Client: A tryptophan sits on a strand at this site on the target, a bacterial N-acetyltransferase. I have a 68-residue minibinder for it.

Target: MEEVRRLRCDGRDGAPLGGSPAPRRRTKRHGRGHPVLGDEVDGSGGVVGWAAIGPWSPRGAYRRTGETSVYVEPEHRGAGIGKALLADLVERARGLDEIHVLLARISQPNPASVAAHTAAGFRSFGVQRRCGEKLGRILDVELFDLDLDG

Starting binder: MSLKEKLLKFREKNSDDPNFPDFIDEEVIDKVVKKAEKDPKIMKKFNKYLEANLAANVIRLIHEAAFQ

Predicted structure:
């Protein structure tokens, strides 16, 4: 668990076993008022997992709501990397004044993603049945939010 | 093969993965392709990550190009 936390937003690039240099971390602001939050490593071989906040809606009235994205390479799943990345993303988001709420859309079924978001403090507020379509498959999407106390 | 064809194939290859992000659709791919065609550094990164099968890095780059 603690080693997985050292892999936060960077994954493979940020977690050498024998002690590591501090990973470079930057919070970027997008011109539409939506910060992009993620660990950037200067292209040295990539990461095994990644998380960021993007815009939830293109409408300016909703600029205080960010949508989370998290992805972990299939071969590295089940080791708590996604959970650690999401926890780190939430911590960084609390330091950003411009975002008040995080939203997540989780296509069902995905109990691992539900568990990781719940552990990070997200709560479910409903399932939108048949609201999405991806490559010909109709999706039920569970909606999660987290009020950042911002 | 064009970057657009590569990214559509990448999306199709990952279609059975419930964790593959929903934000990666044809509209986002078109936007990202246009950016990459104007910036050789972005194009080079896409080709590098796609050739190396580094899915997390392809997804990260798509998100950065679409929303930054």

Consultant: All structures and outcomes here come from a prediction model, and no binding is measured experimentally. That tryptophan is the target's W50, and the binder's fourth helix lies over it and nearby Y71. A binder loop reaches the target's R77, K134 and R137. Each variant is compared with the reference, the best design so far.

Client: What happens with Y49W, A56R, N57Q and Q68T?

Consultant: That variant is far inferior by the score, with no reliable placement on the target. In the reference, binder A56 nestles among the target's V47, Y71 and E73, and N57 hydrogen-bonds to the target's V47 backbone. Arginine may be too bulky there, but the substitutions cannot be judged separately.

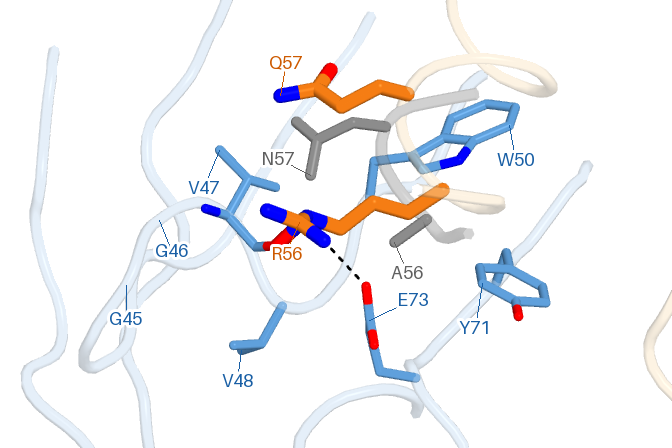
A56R and N57Q near target V47, Y71 and E73, with old side chains gray, new ones orange and target residues blue. Dashes in these pictures mark polar contacts in a single prediction; the text goes by what most predictions agree on, which may be fewer bonds.

Client: And E12G, F23L, L54M and F67Y?

Consultant: By the score, this is far inferior. Positions 12 and 23 lose faint contacts with target L135 and S69, M54 stays peripheral, and Y67 still meets target P55. Such small contact changes hardly explain it, though glycine could loosen the first helix.

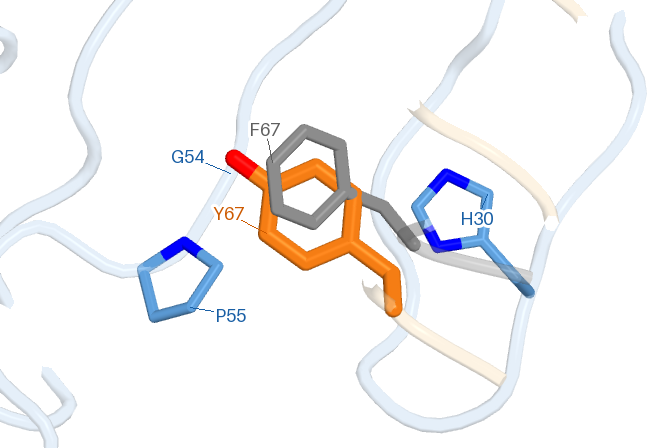
F67Y beside target H30, G54 and P55.

Client: What about E12A alone?

Consultant: It is about level by the score and is not kept. The glutamate only grazes target L135, so alanine seems to give up little.

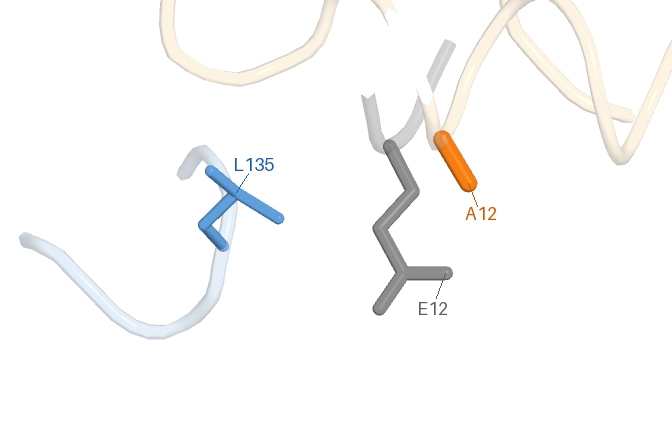
E12A near target L135.

Client: How about F20L, P21R, L54A and I59A?

Consultant: The result is far inferior by the score. The binder shifts, position 20 loses its backbone hydrogen bond to target K134, and R21 sits near the like charge of target R137. A59 scarcely reaches target W50 and Y71, which isoleucine covers. Repulsion and lost packing may both contribute.

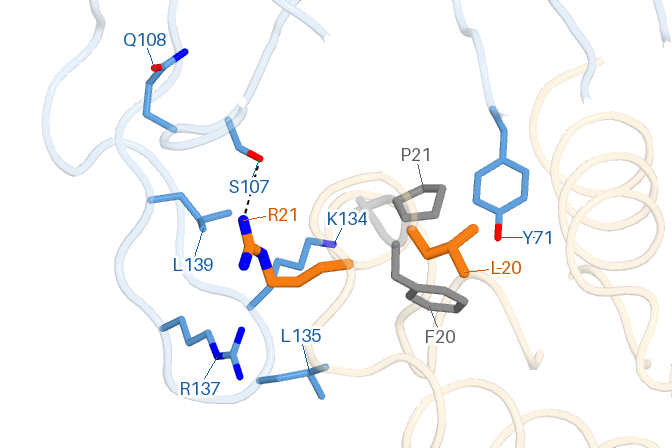
P21R and F20L near target Y71, K134 and R137, with the old binder laid onto the new pose.

Client: And F67L by itself?

Consultant: It is inferior by the score. Leucine still meets target P55 and adds R5, so lost contacts are no explanation. An aromatic face may suit the proline ring better.

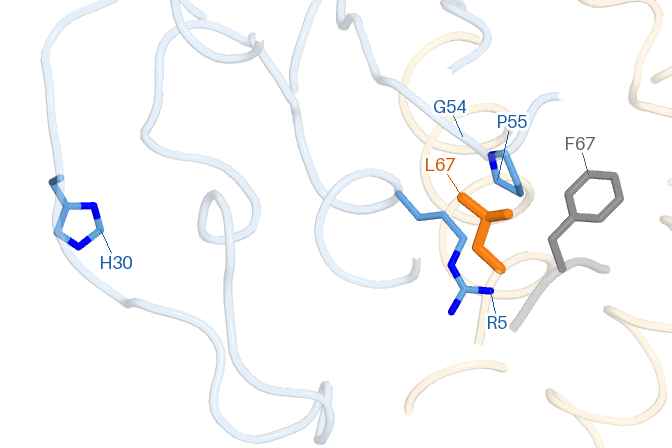
F67L near target R5 and P55.

Client: What do N19Q, D22Q, H63L and F67Y give?

Consultant: A variant that is far inferior by the score. Q19 trades a hydrogen bond to target N110 for one to the V72 backbone, and Q22 loses the salt bridge to target K134. L63 stays on target W50, while Y67 leaves target P55. No single cause is isolated.

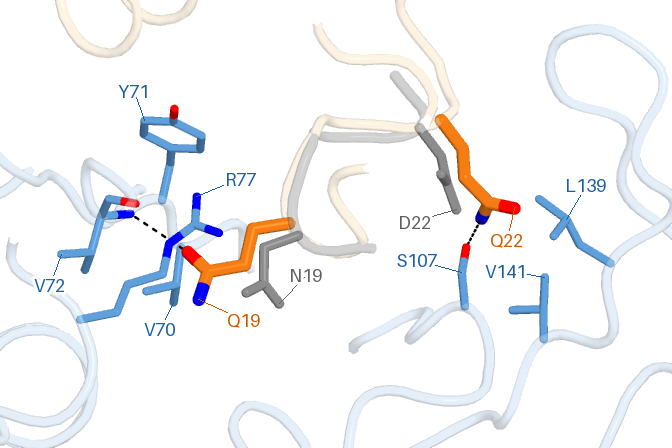
N19Q and D22Q near target V72, R77 and S107.

Client: How do D22S, I59L, R60M and F67Y fare?

Consultant: They are superior by the score, and all four enter the reference. M60 extends beyond target W50 to V36 and V47, a greasy patch that plausibly suits methionine better than charged arginine. L59 keeps target W50 and Y71, and Y67 keeps P55. S22 gives up its bonds to target S107 and K134, so those appear dispensable here. The credit belongs to the set.

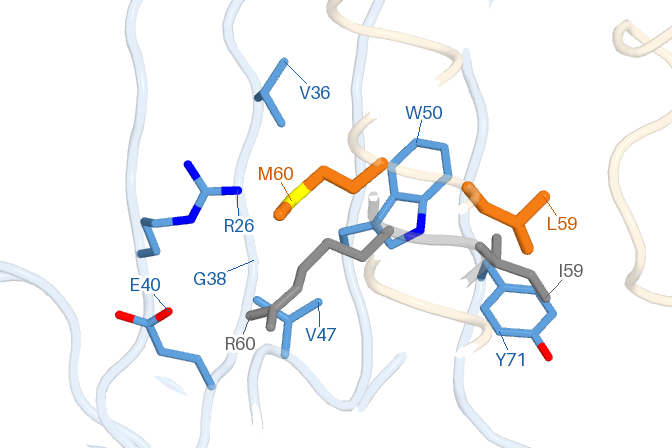
R60M and I59L near target V36, V47, W50 and Y71.

Client: What of D17N, A56I, E64T and Y67A?

Consultant: Far inferior by the score, and the model cannot place the binder with confidence. N17 lacks the charge that pairs with target R77, and A67 lacks the ring that meets target P55. Branched isoleucine may also crowd position 56, whose backbone bonds to target W50 and E73 in the reference.

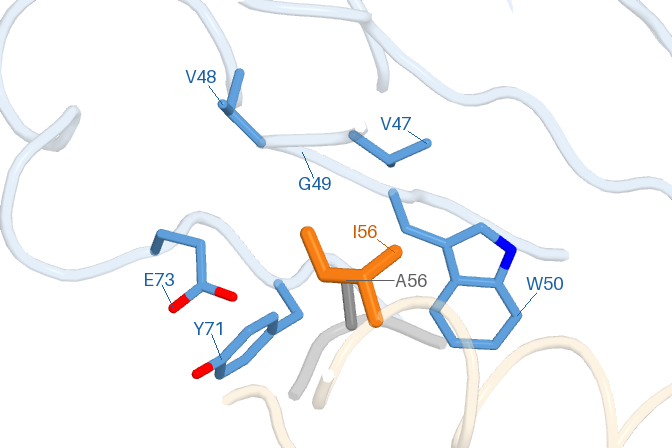
A56I among target V47, W50, Y71 and E73.

Client: And D16G?

Consultant: The score is essentially unchanged, so the reference stays. The salt bridge to target R137 disappears and glycine just brushes L135, suggesting that this charge pair adds little.

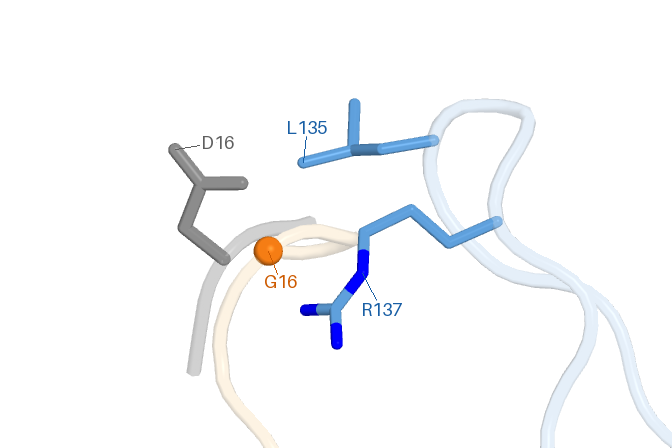
D16G near target L135 and R137.

Client: What about D17G, F20L, A56G and Y67R?

Consultant: This combination is far inferior by the score and has no trustworthy pose. It removes the charge facing target R77, the ring on target P55 and the methyl group beside target Y71. The glycines may also make the loop and helix too flexible.

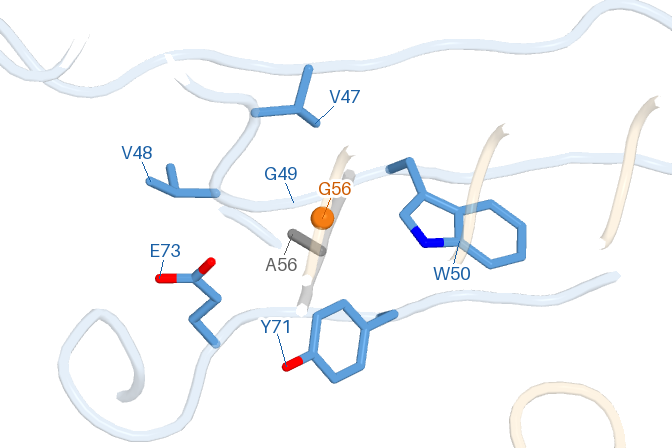
A56G among target V47, W50, Y71 and E73.

Client: And H63M alone?

Consultant: By the score it is inferior. Histidine touches target W50 and A52, whereas methionine keeps only W50. The binder shifts, taking its F23 off W50 and its Y67 off target P55. A compact ring may seat this end of the helix better than a flexible chain.

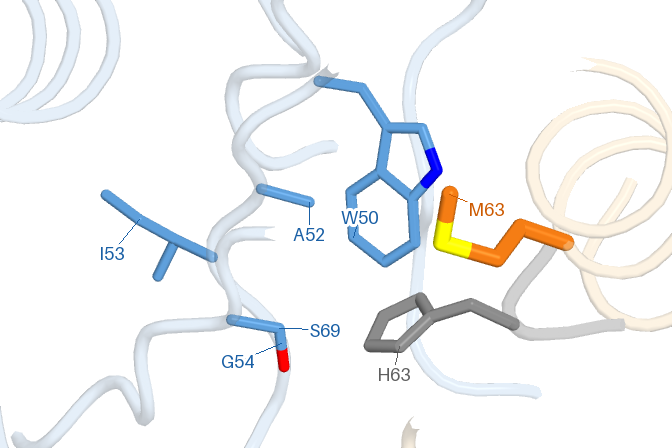
H63M near target W50 and A52.

Client: How about P18A, L54G, A56G and M60R?

Consultant: That set is far inferior by the score. G56 keeps a backbone bond to target E73 but loses alanine's packing. R60 leaves target V36 and V47 and pairs with E40, close to the positive R26. Positions 18 and 54 stay marginal, and the pose moves. Lost nonpolar contact is a plausible cause.

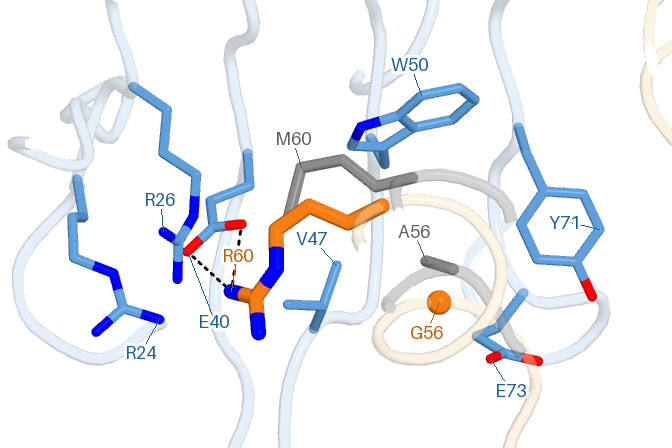
M60R and A56G near target R26, E40, W50 and E73.

Client: What does N57S do?

Consultant: It is superior by the score and becomes the reference. Serine keeps the hydrogen bond to the target's V47 backbone and drops asparagine's contact with G46. The shorter side chain may make that bond with less crowding.

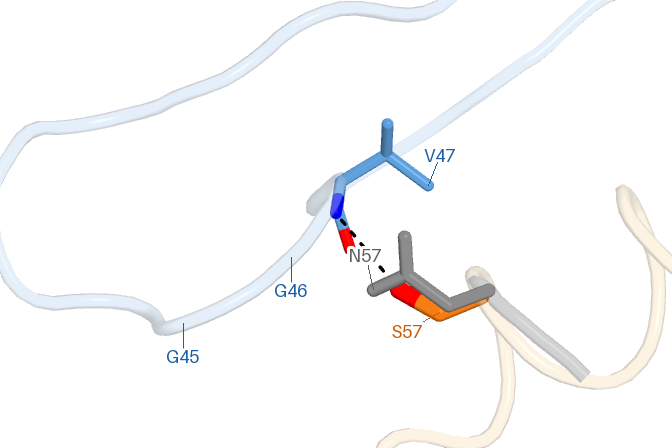
N57S beside target G45, G46 and V47.

Client: And N19Q by itself?

Consultant: It roughly ties by the score and is not adopted. Glutamine stays against target R77 but loses the hydrogen bond to N110, which therefore seems optional.

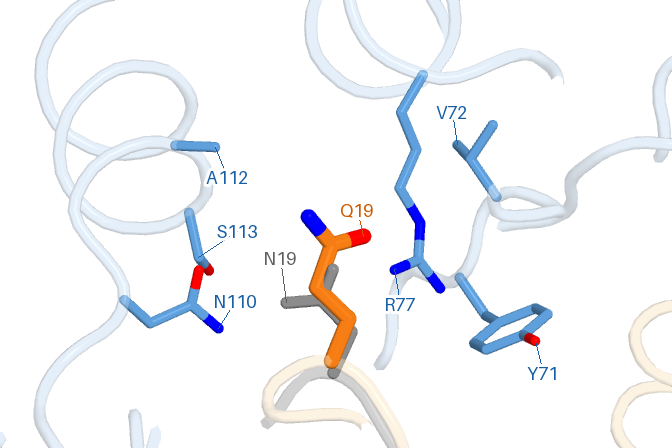
N19Q near target R77 and N110.

Client: What about A56Y?

Consultant: Tyrosine is far inferior by the score. It adds contact with target W50 and V72, but the original backbone bonds to W50 and E73 go. The binder shifts and loses contacts with target L135 and R137. The ring probably keeps the helix from settling close.

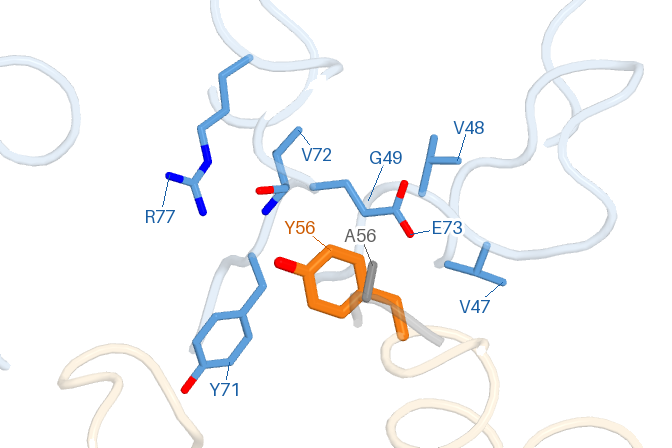
A56Y among target V47, Y71, V72 and E73.

Client: And L54M?

Consultant: The score hardly moves, and leucine stays. Contact passes from target G45 to G46, on a loop that seems to accept either side chain.

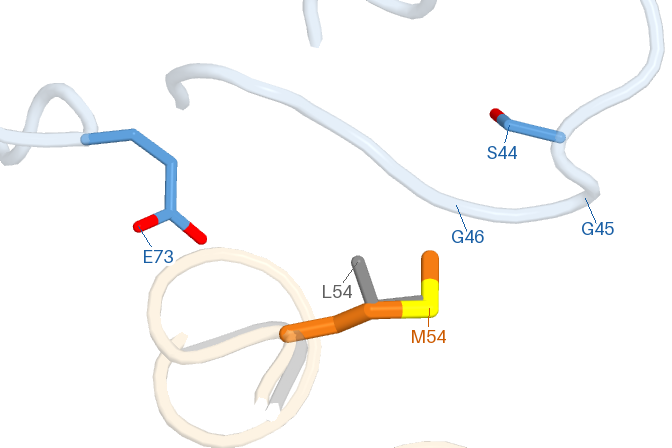
L54M beside target G45 and G46.

Client: How does L59K fare?

Consultant: It is far inferior by the score, with no dependable pose. Leucine rests against target W50 and Y71, and burying a charge between those rings is probably costly.

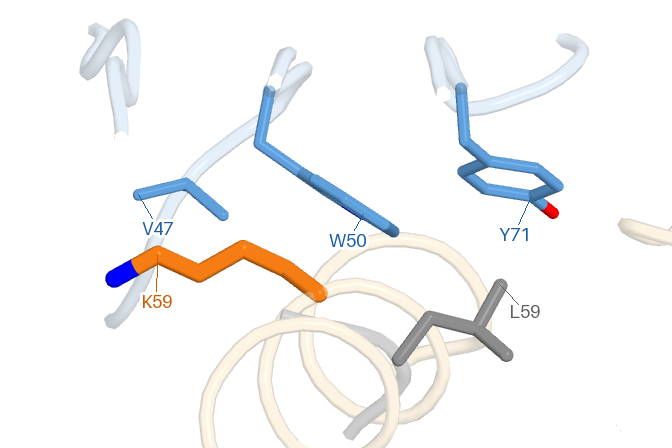
L59K near target W50 and Y71, with the variant laid onto the earlier design's pose.

Client: And N53K?

Consultant: It comes out about even by the score and is not kept. Neither side chain makes lasting contact with the target, which probably explains the indifference.

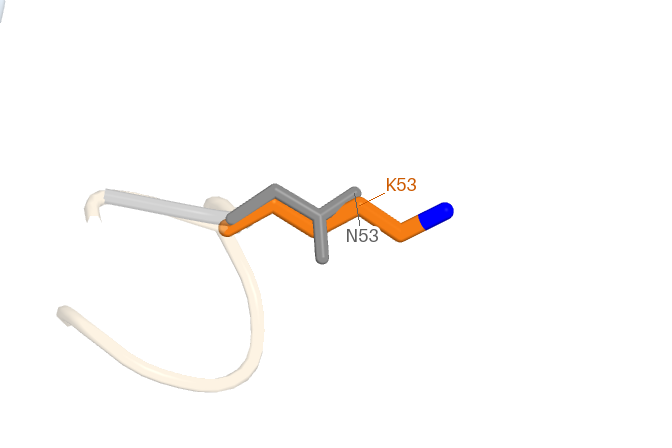
N53K, with no target residue close enough to be drawn.

Client: Which design is best overall?

Consultant: The one carrying D22S, N57S, I59L, R60M and F67Y. It is superior to the start by the score, and its predicted interface is confident.

Final binder: MSLKEKLLKFREKNSDDPNFPSFIDEEVIDKVVKKAEKDPKIMKKFNKYLEANLAASVLMLIHEAAYQ

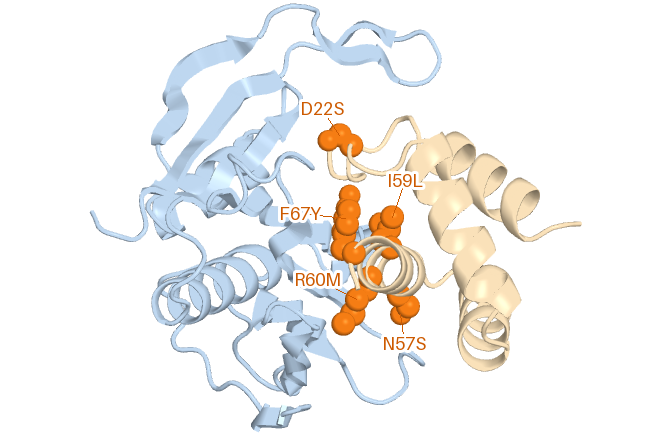
The final complex, with the target pale blue, the binder pale orange and side chains that differ from the start as orange spheres.

Client: So what does this target want from a binder?

Consultant: The predictions favor a helix seated closely over the target's W50 and Y71. On the binder, that means alanine at 56, with its backbone bonded to target W50 and E73, and serine at 57 bonding to the target's V47 backbone. Position 59 suits a sizeable nonpolar side chain such as leucine. Methionine at 60 reaches target V36 and V47, though its benefit is seen only in combination. Histidine is favored at 63, and an aromatic ring at 67 against target P55.

The binder's loop keeps D17 paired with target R77 and the F20 backbone bonded to target K134, but neither is tested alone. Positions 12, 16, 19, 53 and 54 tolerate the single substitutions tried. The predictions argue against bulk at 56, a positive charge at 59, and trading the rings at 63 and 67 for nonaromatic chains.